The target is a nuclear transport factor 2 family protein from an Acidobacteriota bacterium.

Target sequence: MNEQENTKLVKRVYELFKSGDVEGFLNMFSDDVSWETPKVENTPFNGKISGKENLVNWITAYSEAEEMTVFEQDEFIAQGDKVVMLGHCETRTKVTNKNFATNLVHIIPLKTAKLRDFSNFSTPLPLKKPTLRHKLRKFQ

Starting minibinder: MSDFVEKAIEAVQKIFEYLENGSDDVSEESILSVVKSAVKILAKDDLSDSEFDQLYSIILKKI

Here is the predicted structure of the unmutated complex.
């Protein structure tokens, strides 16, 4: 698979997810997909998900607990059969009604034009302060 | 293999910078743990333990 085609395929995955086409989104993954995320407060999971049915369950639980108000893919880096997405999001936790913003990284291996694994790394921050501290560190 | 190594280093450097810039409250240890995991994923288990340690050491010196 060439890296340009891999990047195009990964961009389509985010388009399907953001448009709410859950069936289309899931069809982009292999049946044995492995999805690894950091442990998320207020959700009952252990940070690794195997198979499409468990992925659907995770998406459902996430959407019941969180409202994602911003989700942007800022940069894509192709590396062999993998794509790295650098992005950011803002979410509101429904139980607490608190907002947070974070940069996030997804590392996405591909096999035969399908996503095989998904690794999500994020640095959650309260929305109140992170931009000011981030700018001060950057200028120092 | 030099090309593979150089591209992997660049990708991990961007990952590190992006995560560090995204939070003042996350420890450097936590970010470096993520970097180590990212190197493992990007290497795709094609490296011996010794080759991985060498790549990771090079990456740590560059970030």
């Amino acid at each position: 698979m060439n890296e340009q085609e891999n990047t195009k395929l990964v961009k389509r995955v985010y388009e399907l997810f953001k448009s709410g086409d859950v069936e289309g989104f899931l069809n982009m993954f292999s049946d044995d997909v492995s999805w690894e995320t950091p442990k998320v407060e207020n959700t009952p999971f252990n940070g690794k998900i195997s198979g499409k049915e468990n992925l659907v369950n995770w998406i459902t639980a996430y959407s019941e607990a969180e409202e994602m108000t911003v989700f942007e893919q800022d940069e894509f880096i192709a590396q062999g059969d993998k794509v790295v997405m650098l992005g950011h999001c803002e979410t509101r936790t429904k139980v607490t009604n608190k907002n947070f913003a974070t940069n996030l990284v997804h590392i996405i291996p591909l096999k035969t034009a399908k996503l095989r694994d998904f690794s999500n790394f994020s640095t959650p921050l309260p929305l109140k302060k992170p931009t000011l501290r981030h700018k001060l560190r950057k200028f120092q | 293999m030099s090309d593979f190594v150089e591209k992997a280093i660049e990708a991990v450097q961007k990952i590190f910078e992006y995560l560090e810039n995204g939070s003042d409250d996350v420890s450097e240890e936590s970010i470096l743990s993520v970097v180590k995991s990212a190197v493992k994923i990007l290497a795709k288990d094609d490296l011996s333990d010794s080759e991985f340690d060498q790549l990771y050491s090079i990456i740590l010196k560059k970030i």

Every structure and binding effect described here comes from computation, and none has been measured.

## Variant 1: K14P

Lys14, in the binder's first helix, forms a salt bridge with the target's Glu75 and rests against Ile77. Would you expect K14P to keep, gain or lose binding?

Prediction: Likely to lose binding, by a wide margin. No reliable bound arrangement emerges. Proline has no charge to offer Glu75 and lacks the backbone NH that a helix needs for hydrogen bonding, so it probably harms both contact and fold.

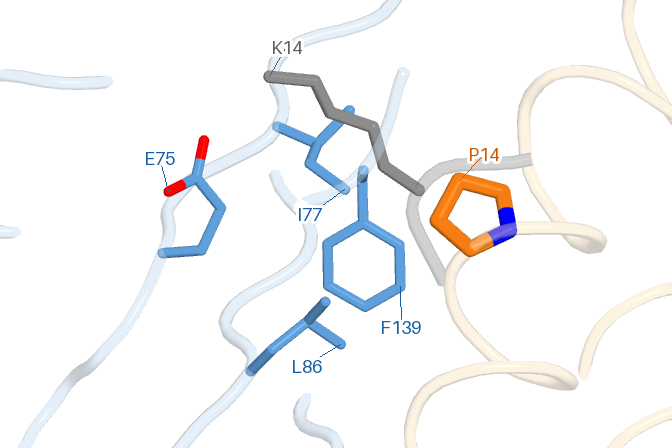
K14P near the target's Glu75, Ile77 and Leu86, with the old side chain gray, the new one orange and target residues blue. Throughout, dashed lines are the polar contacts of just the one model drawn; a bond that most other predictions lack is treated as absent in the text.

## Variant 2: I41V and L42R

In the binder's second helix, Ile41 lies against the target's Lys82, Ile107 and Phe121, and Leu42 against Gln79 and Lys82. How does I41V with L42R compare with the current lead, our starting design?

Prediction: Far behind it, with no convincing docked structure. Valine shortens a hydrophobic contact, while arginine brings a positive charge toward Lys82. Either could hurt, and this pair cannot separate them.

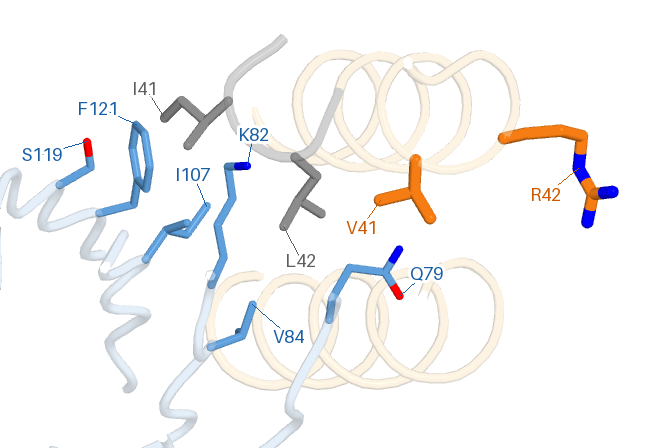
I41V and L42R laid onto the earlier design's pose, near the target's Gln79, Lys82, Ile107 and Phe121.

## Variant 3: A38D

Ala38, also in the binder's second helix, just grazes the target's Ile107. Is A38D better, worse or a tie?

Prediction: Much worse. The binder has no dependable placement on the target. Aspartate probably forces a charge into a hydrophobic spot, where it would give up water without finding a partner.

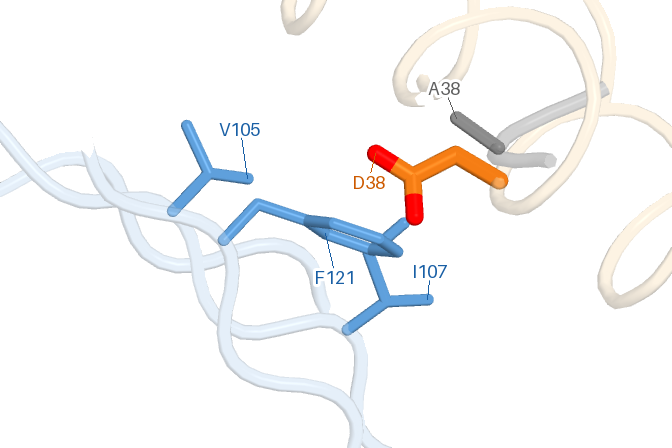
A38D laid onto the earlier design's pose, near the target's Val105, Ile107 and Phe121.

## Variant 4: D24V

Asp24 sits in a binder loop and has no lasting contact with the target. True or false: D24V would raise affinity.

Prediction: False; affinity stays about level. Valine brushes the target's Leu127 and Lys128, but the binder shifts and its Val26 loses contact with the target's Thr123. Such glancing contacts seem to offer no net benefit, and Asp24 stays.

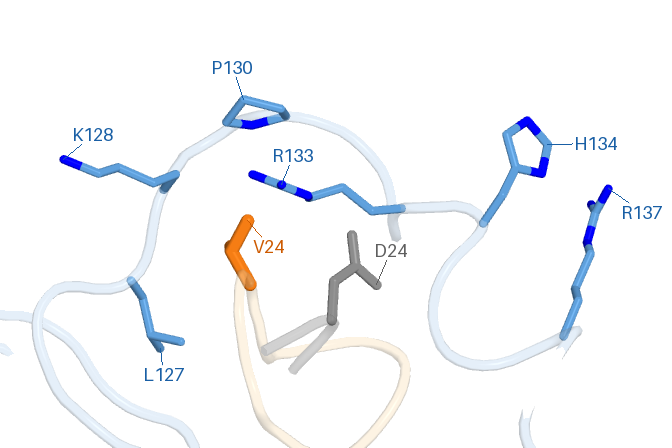
D24V with the target's Leu127, Lys128 and Pro130.

## Variant 5: K44R

Lys44, in the loop after the binder's second helix, likewise has no stable target contact. Should K44R keep, gain or lose binding?

Prediction: Likely to lose a great deal. The complex can no longer be modelled with confidence. The swap preserves charge and removes no established contact, so the contacts leave this result unexplained.

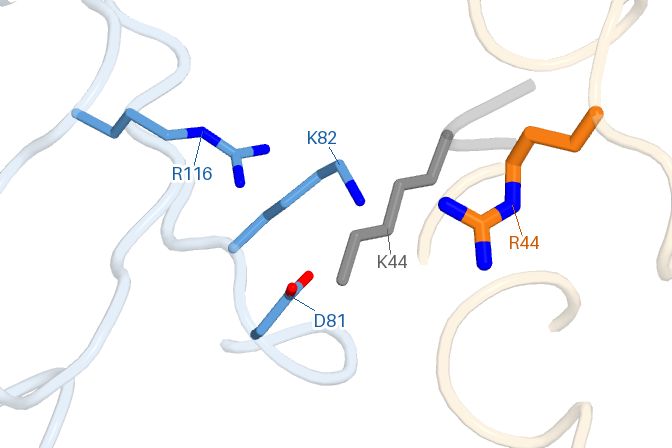
K44R laid onto the earlier design's pose, near the target's Asp81, Lys82 and Arg116.

## Variant 6: Y18E

Tyr18, in the binder's first helix, lies against the target's Asp74, Leu86, Gly87 and Asn103. It hydrogen bonds to Asp74 and has a backbone hydrogen bond with Asn103. Where does Y18E stand against the current lead?

Prediction: Far behind, without a trustworthy binding mode. Glutamate removes the broad ring that covers this patch of target strands, and its negative charge probably repels Asp74.

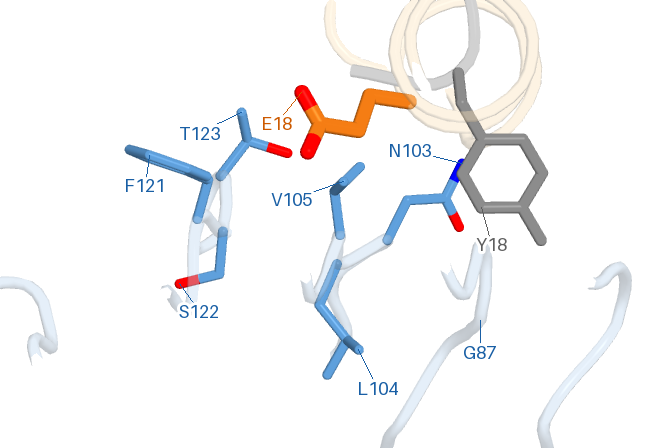
Y18E laid onto the earlier design's pose, near the target's Gly87, Asn103 and Val105.

## Variant 7: A11Q

Ala11, in the binder's first helix, makes only faint contact with the target's Ile77. What would you call A11Q: better, worse or a tie?

Prediction: Worse by far, and the docking becomes uncertain. The helix may pass too close to the target here to fit a long, polar glutamine. As with Ala38, light contact need not mean spare room.

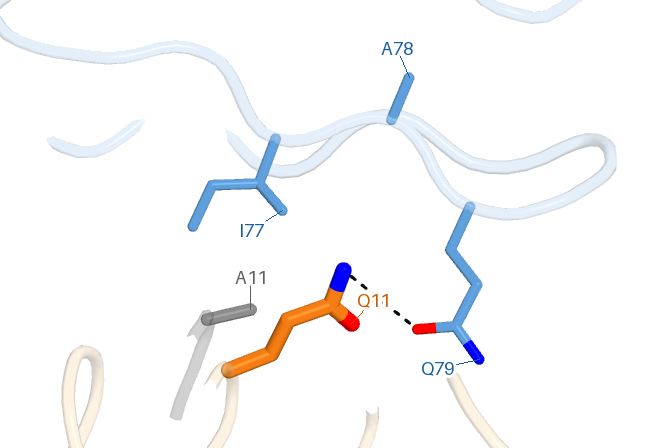
A11Q beside the target's Ile77, Ala78 and Gln79.

## Variant 8: F4Y and L42V

Phe4, near the start of the binder's first helix, skims the target's Gln79, while the binder's Leu42 leans on Gln79 and Lys82. True or false: F4Y with L42V would strengthen binding.

Prediction: False; affinity drops sharply. No credible complex results. Valine has less reach than leucine and suits helices less well, but the hydroxyl added at position 4 could also contribute.

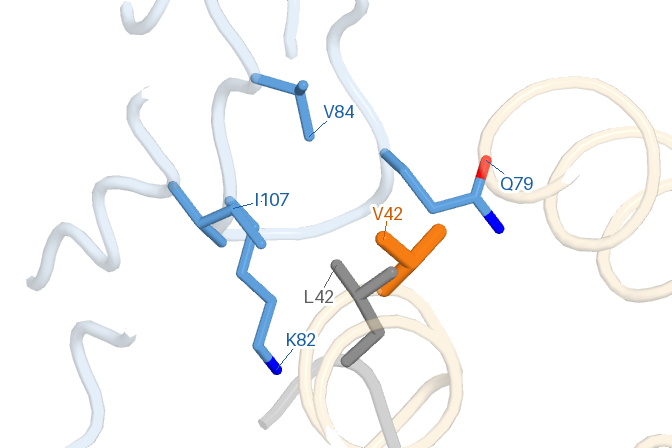
L42V with the target's Gln79, Lys82, Val84 and Ile107.

## Variant 9: L42Y

Now the binder's Leu42, which touches the target's Gln79 and Lys82, changes alone. Do you expect L42Y to keep, gain or lose binding?

Prediction: Likely to lose heavily, again with no well-defined placement. This time position 42 alone is responsible. A rigid, bulky ring probably cannot fit the space that leucine fills.

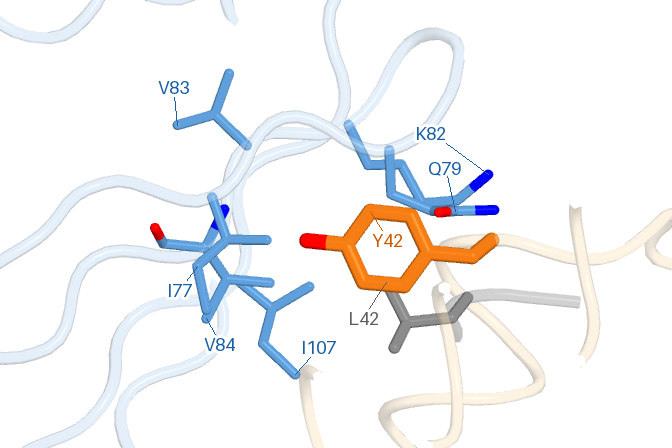
L42Y laid onto the earlier design's pose, near the target's Gln79, Lys82, Val84 and Ile107.

## Variant 10: F4S

The binder's Phe4 only just reaches the target's Gln79. How does F4S measure up to the current lead?

Prediction: Roughly level. The binder shifts, and serine also makes slight contact with Gln79. The ring appears to add little to binding, though removing it brings no advantage, so Phe4 remains.

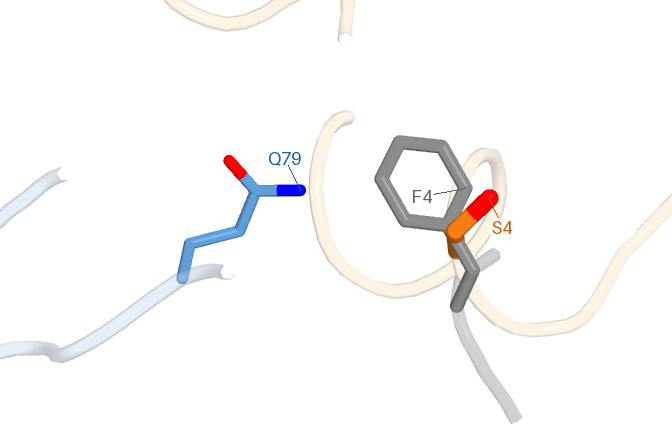
F4S beside the target's Gln79.

## Variant 11: A8V

Ala8, one turn further along the binder's first helix, also grazes the target's Gln79. Better, worse or a tie for A8V?

Prediction: Better. Valine settles against Gln79, although the binder's Ile41 loses its contact with the target's Lys82. The extra methyl groups probably fill a small gap, and even a polar residue like glutamine has a carbon stem to pack against. This variant becomes the current lead.

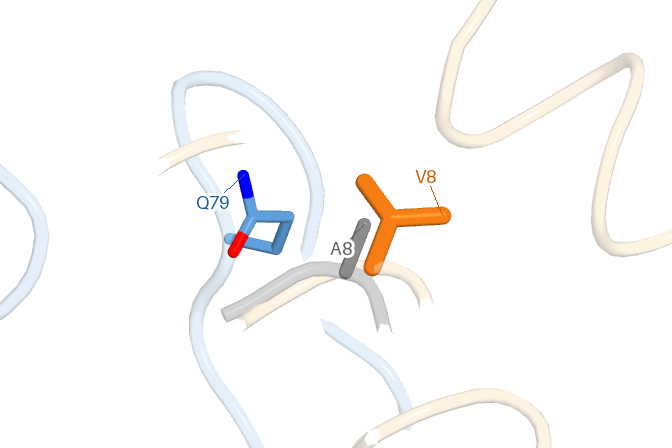
A8V beside the target's Gln79.

## Variant 12: Y18F

In the current lead, the binder's Tyr18 covers the target's Leu86, Gly87 and Asn103. It hydrogen bonds to Asp74 and the Gly87 backbone, and keeps its backbone bond with Asn103. True or false: Y18F would boost affinity.

Prediction: True, affinity goes up. Phenylalanine makes none of those hydrogen bonds, but keeps the packing and extends it to the target's Val105. Burying a hydroxyl means stripping away its water, and the bonds may not have repaid that cost. Together with Y18E, this suggests that the ring is what matters. Y18F joins A8V in the current lead.

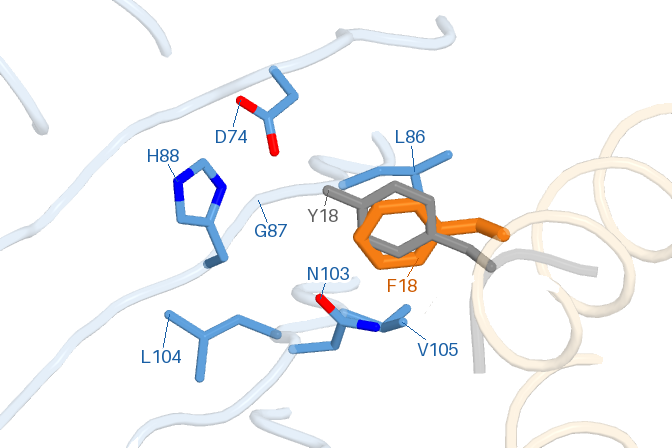
Y18F with the target's Asp74, Leu86, Gly87, Asn103 and Val105.

## Variant 13: E10D

Glu10, in the binder's first helix, makes no persistent target contact. Is E10D likely to keep, gain or lose binding?

Prediction: Likely to keep it. Aspartate carries the same charge and also stays clear of the target, which probably explains the tolerance. The binder's Ser23 slips off the target's Leu125 at no evident cost. The mutation is not retained.

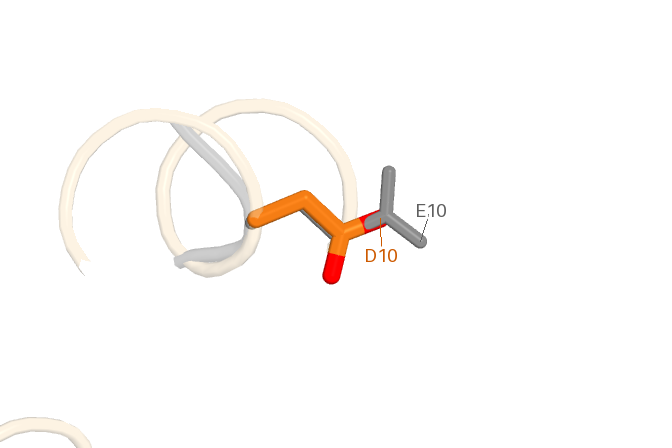
E10D, with no target residue close enough to be drawn.

## Variant 14: I15M

Ile15, in the binder's first helix, nestles against the target's Val84 and Val105. How does I15M fare against the current lead?

Prediction: Far behind it. Methionine keeps those contacts and even reaches the target's Ile107, while the binder's Ser23 leaves Leu125. The contacts do not account for so large a loss. Perhaps compact, branched isoleucine fits more snugly than a flexible chain that must be held still on binding.

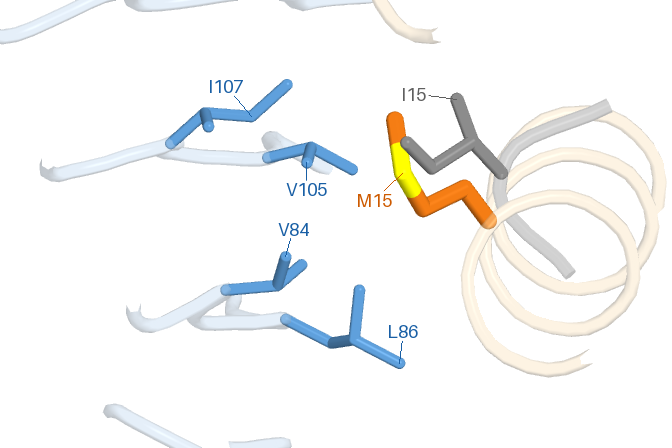
I15M among the target's Val84, Leu86, Val105 and Ile107.

## Variant 15: L42H

In the current lead, the binder's Leu42 rests on the target's Lys82 and Ile107. Would you label L42H better, worse or a tie?

Prediction: Much worse, with no reliable fit to the target. Histidine's flat, polar ring is probably a poor match for Ile107 and the carbon stem of Lys82. Like L42Y, it points to a site suited to leucine's shape and nonpolar character.

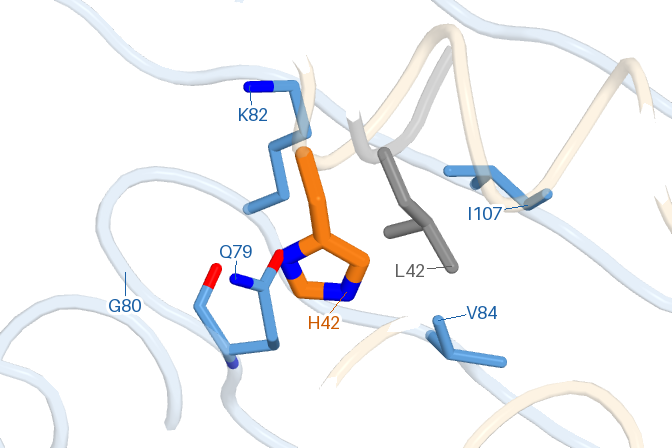
L42H laid onto the earlier design's pose, near the target's Gln79, Lys82, Val84 and Ile107.

## Variant 16: S23Y

Ser23, in the loop after the binder's first helix, touches the target's Leu125. True or false: S23Y would improve affinity.

Prediction: False; affinity is about unchanged. Tyrosine spreads over the target's Ala101, Thr102 and Asn103 as well as Leu125. Contacts made from a loop may be too loose to add much, so the current lead keeps serine.

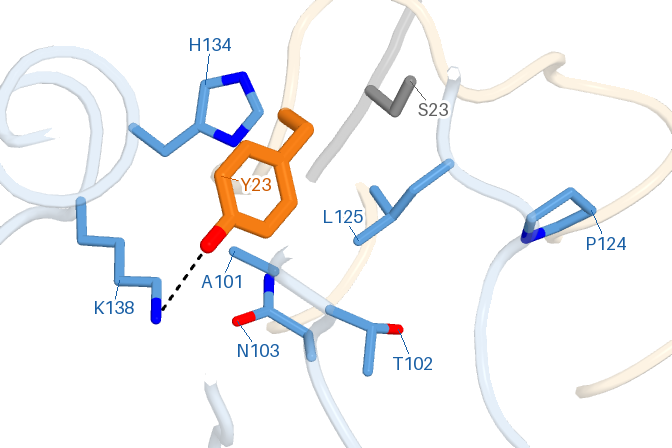
S23Y with the target's Ala101, Thr102, Asn103 and Leu125.

## Variant 17: V34I and F52I

Val34, in the binder's second helix, meets the target's Phe121, whereas Phe52, in its third helix, has no regular target contact. Should V34I with F52I keep, gain or lose binding?

Prediction: Likely to gain binding. Ile34 still meets Phe121, and Ile52 stays off the target. Elsewhere, the binder's Lys44 forms a salt bridge with the target's Asp117, despite nearing the like-charged Arg116. The binder's Asp45 pairs with the target's Lys82, and its Ser23 loses touch with Leu125.

Isoleucine may cover Phe121 more fully, or the change at position 52 may adjust how the helices sit together. Neither mutation is tested alone, and both enter the current lead.

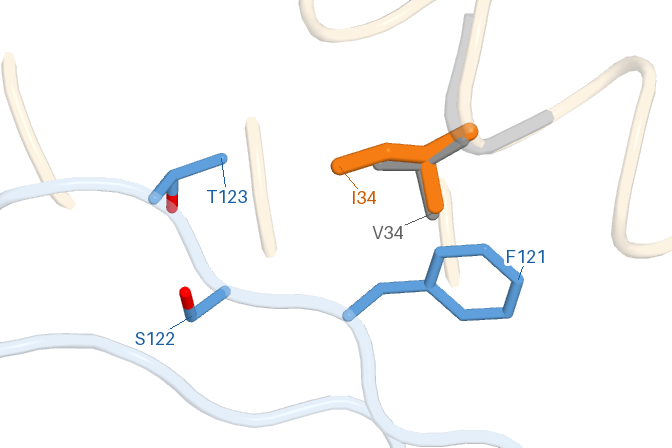
V34I with the target's Phe121, Ser122 and Thr123.

## Variant 18: F18W

The binder's Phe18 lies across the target's Leu86, Gly87, Asn103 and Val105. How does F18W stack up against the current lead?

Prediction: Behind it. Tryptophan reaches the target's Asp74, hydrogen bonds to the backbones of Gly87 and Leu104, and restores the backbone bond with Asn103. However, it gives up Val105, the binder shifts, and the binder's Lys44 loses its salt bridge to Asp117. The larger ring probably unsettles the wider fit. As with tyrosine, hydrogen bonds here do not outweigh phenylalanine's packing, and Phe18 stays.

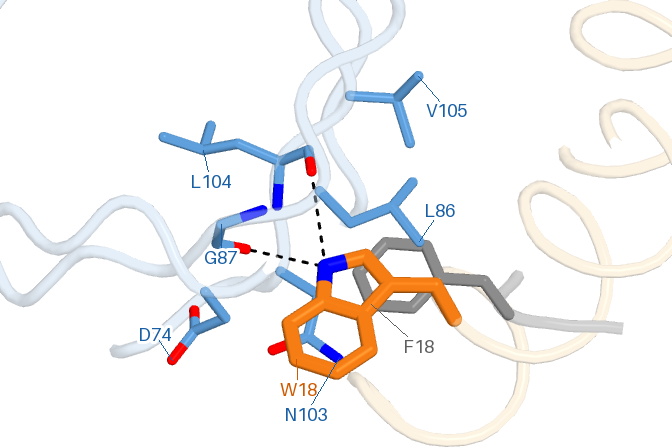
F18W with the target's Asp74, Leu86, Gly87, Asn103, Leu104 and Val105.

## The final design

The best design carries A8V, Y18F, V34I and F52I. It is predicted to bind far better than the start, with a confidently modelled interface.

Final sequence: MSDFVEKVIEAVQKIFEFLENGSDDVSEESILSIVKSAVKILAKDDLSDSEIDQLYSIILKKI

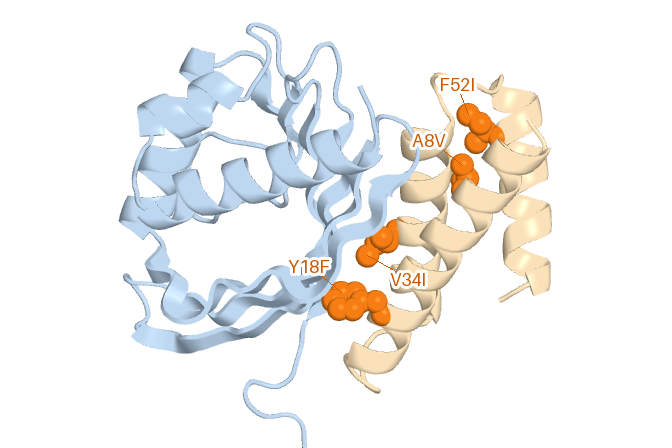
The whole final complex, with the target pale blue, the binder pale orange and the side chains that differ from the start as orange spheres.

## What this target wants

The predictions favor two binder helices laying well-fitted nonpolar side chains across the target's strands. On the first, they favor valine at position 8 against Gln79, isoleucine at 15 against Val84 and Val105, and phenylalanine at 18 over Leu86, Gly87, Asn103 and Val105. The binder's Leu19 and Val26, never varied, extend the contact to the target's Thr123.

On the second helix, the binder's Ile34, Ser37 and Ile41 gather around the target's Phe121, though Ile34 is supported only together with Ile52. Leucine is favored at position 42, against the target's Lys82 and Ile107. Salt bridges flank this core: the binder's Lys14 pairs with Glu75, its Lys44 with Asp117, and its Asp45 with Lys82 and Arg116, despite the nearby Asp81.

The predictions argue against proline at binder position 14, larger polar residues in place of Ala11 or Ala38, methionine at 15, glutamate or tryptophan at 18, rings at 42 and, for unclear reasons, arginine at 44. The single mutations at positions 4, 10, 23 and 24 make little difference. Overall, the computed results favor a close fit over simply adding contacts or hydrogen bonds.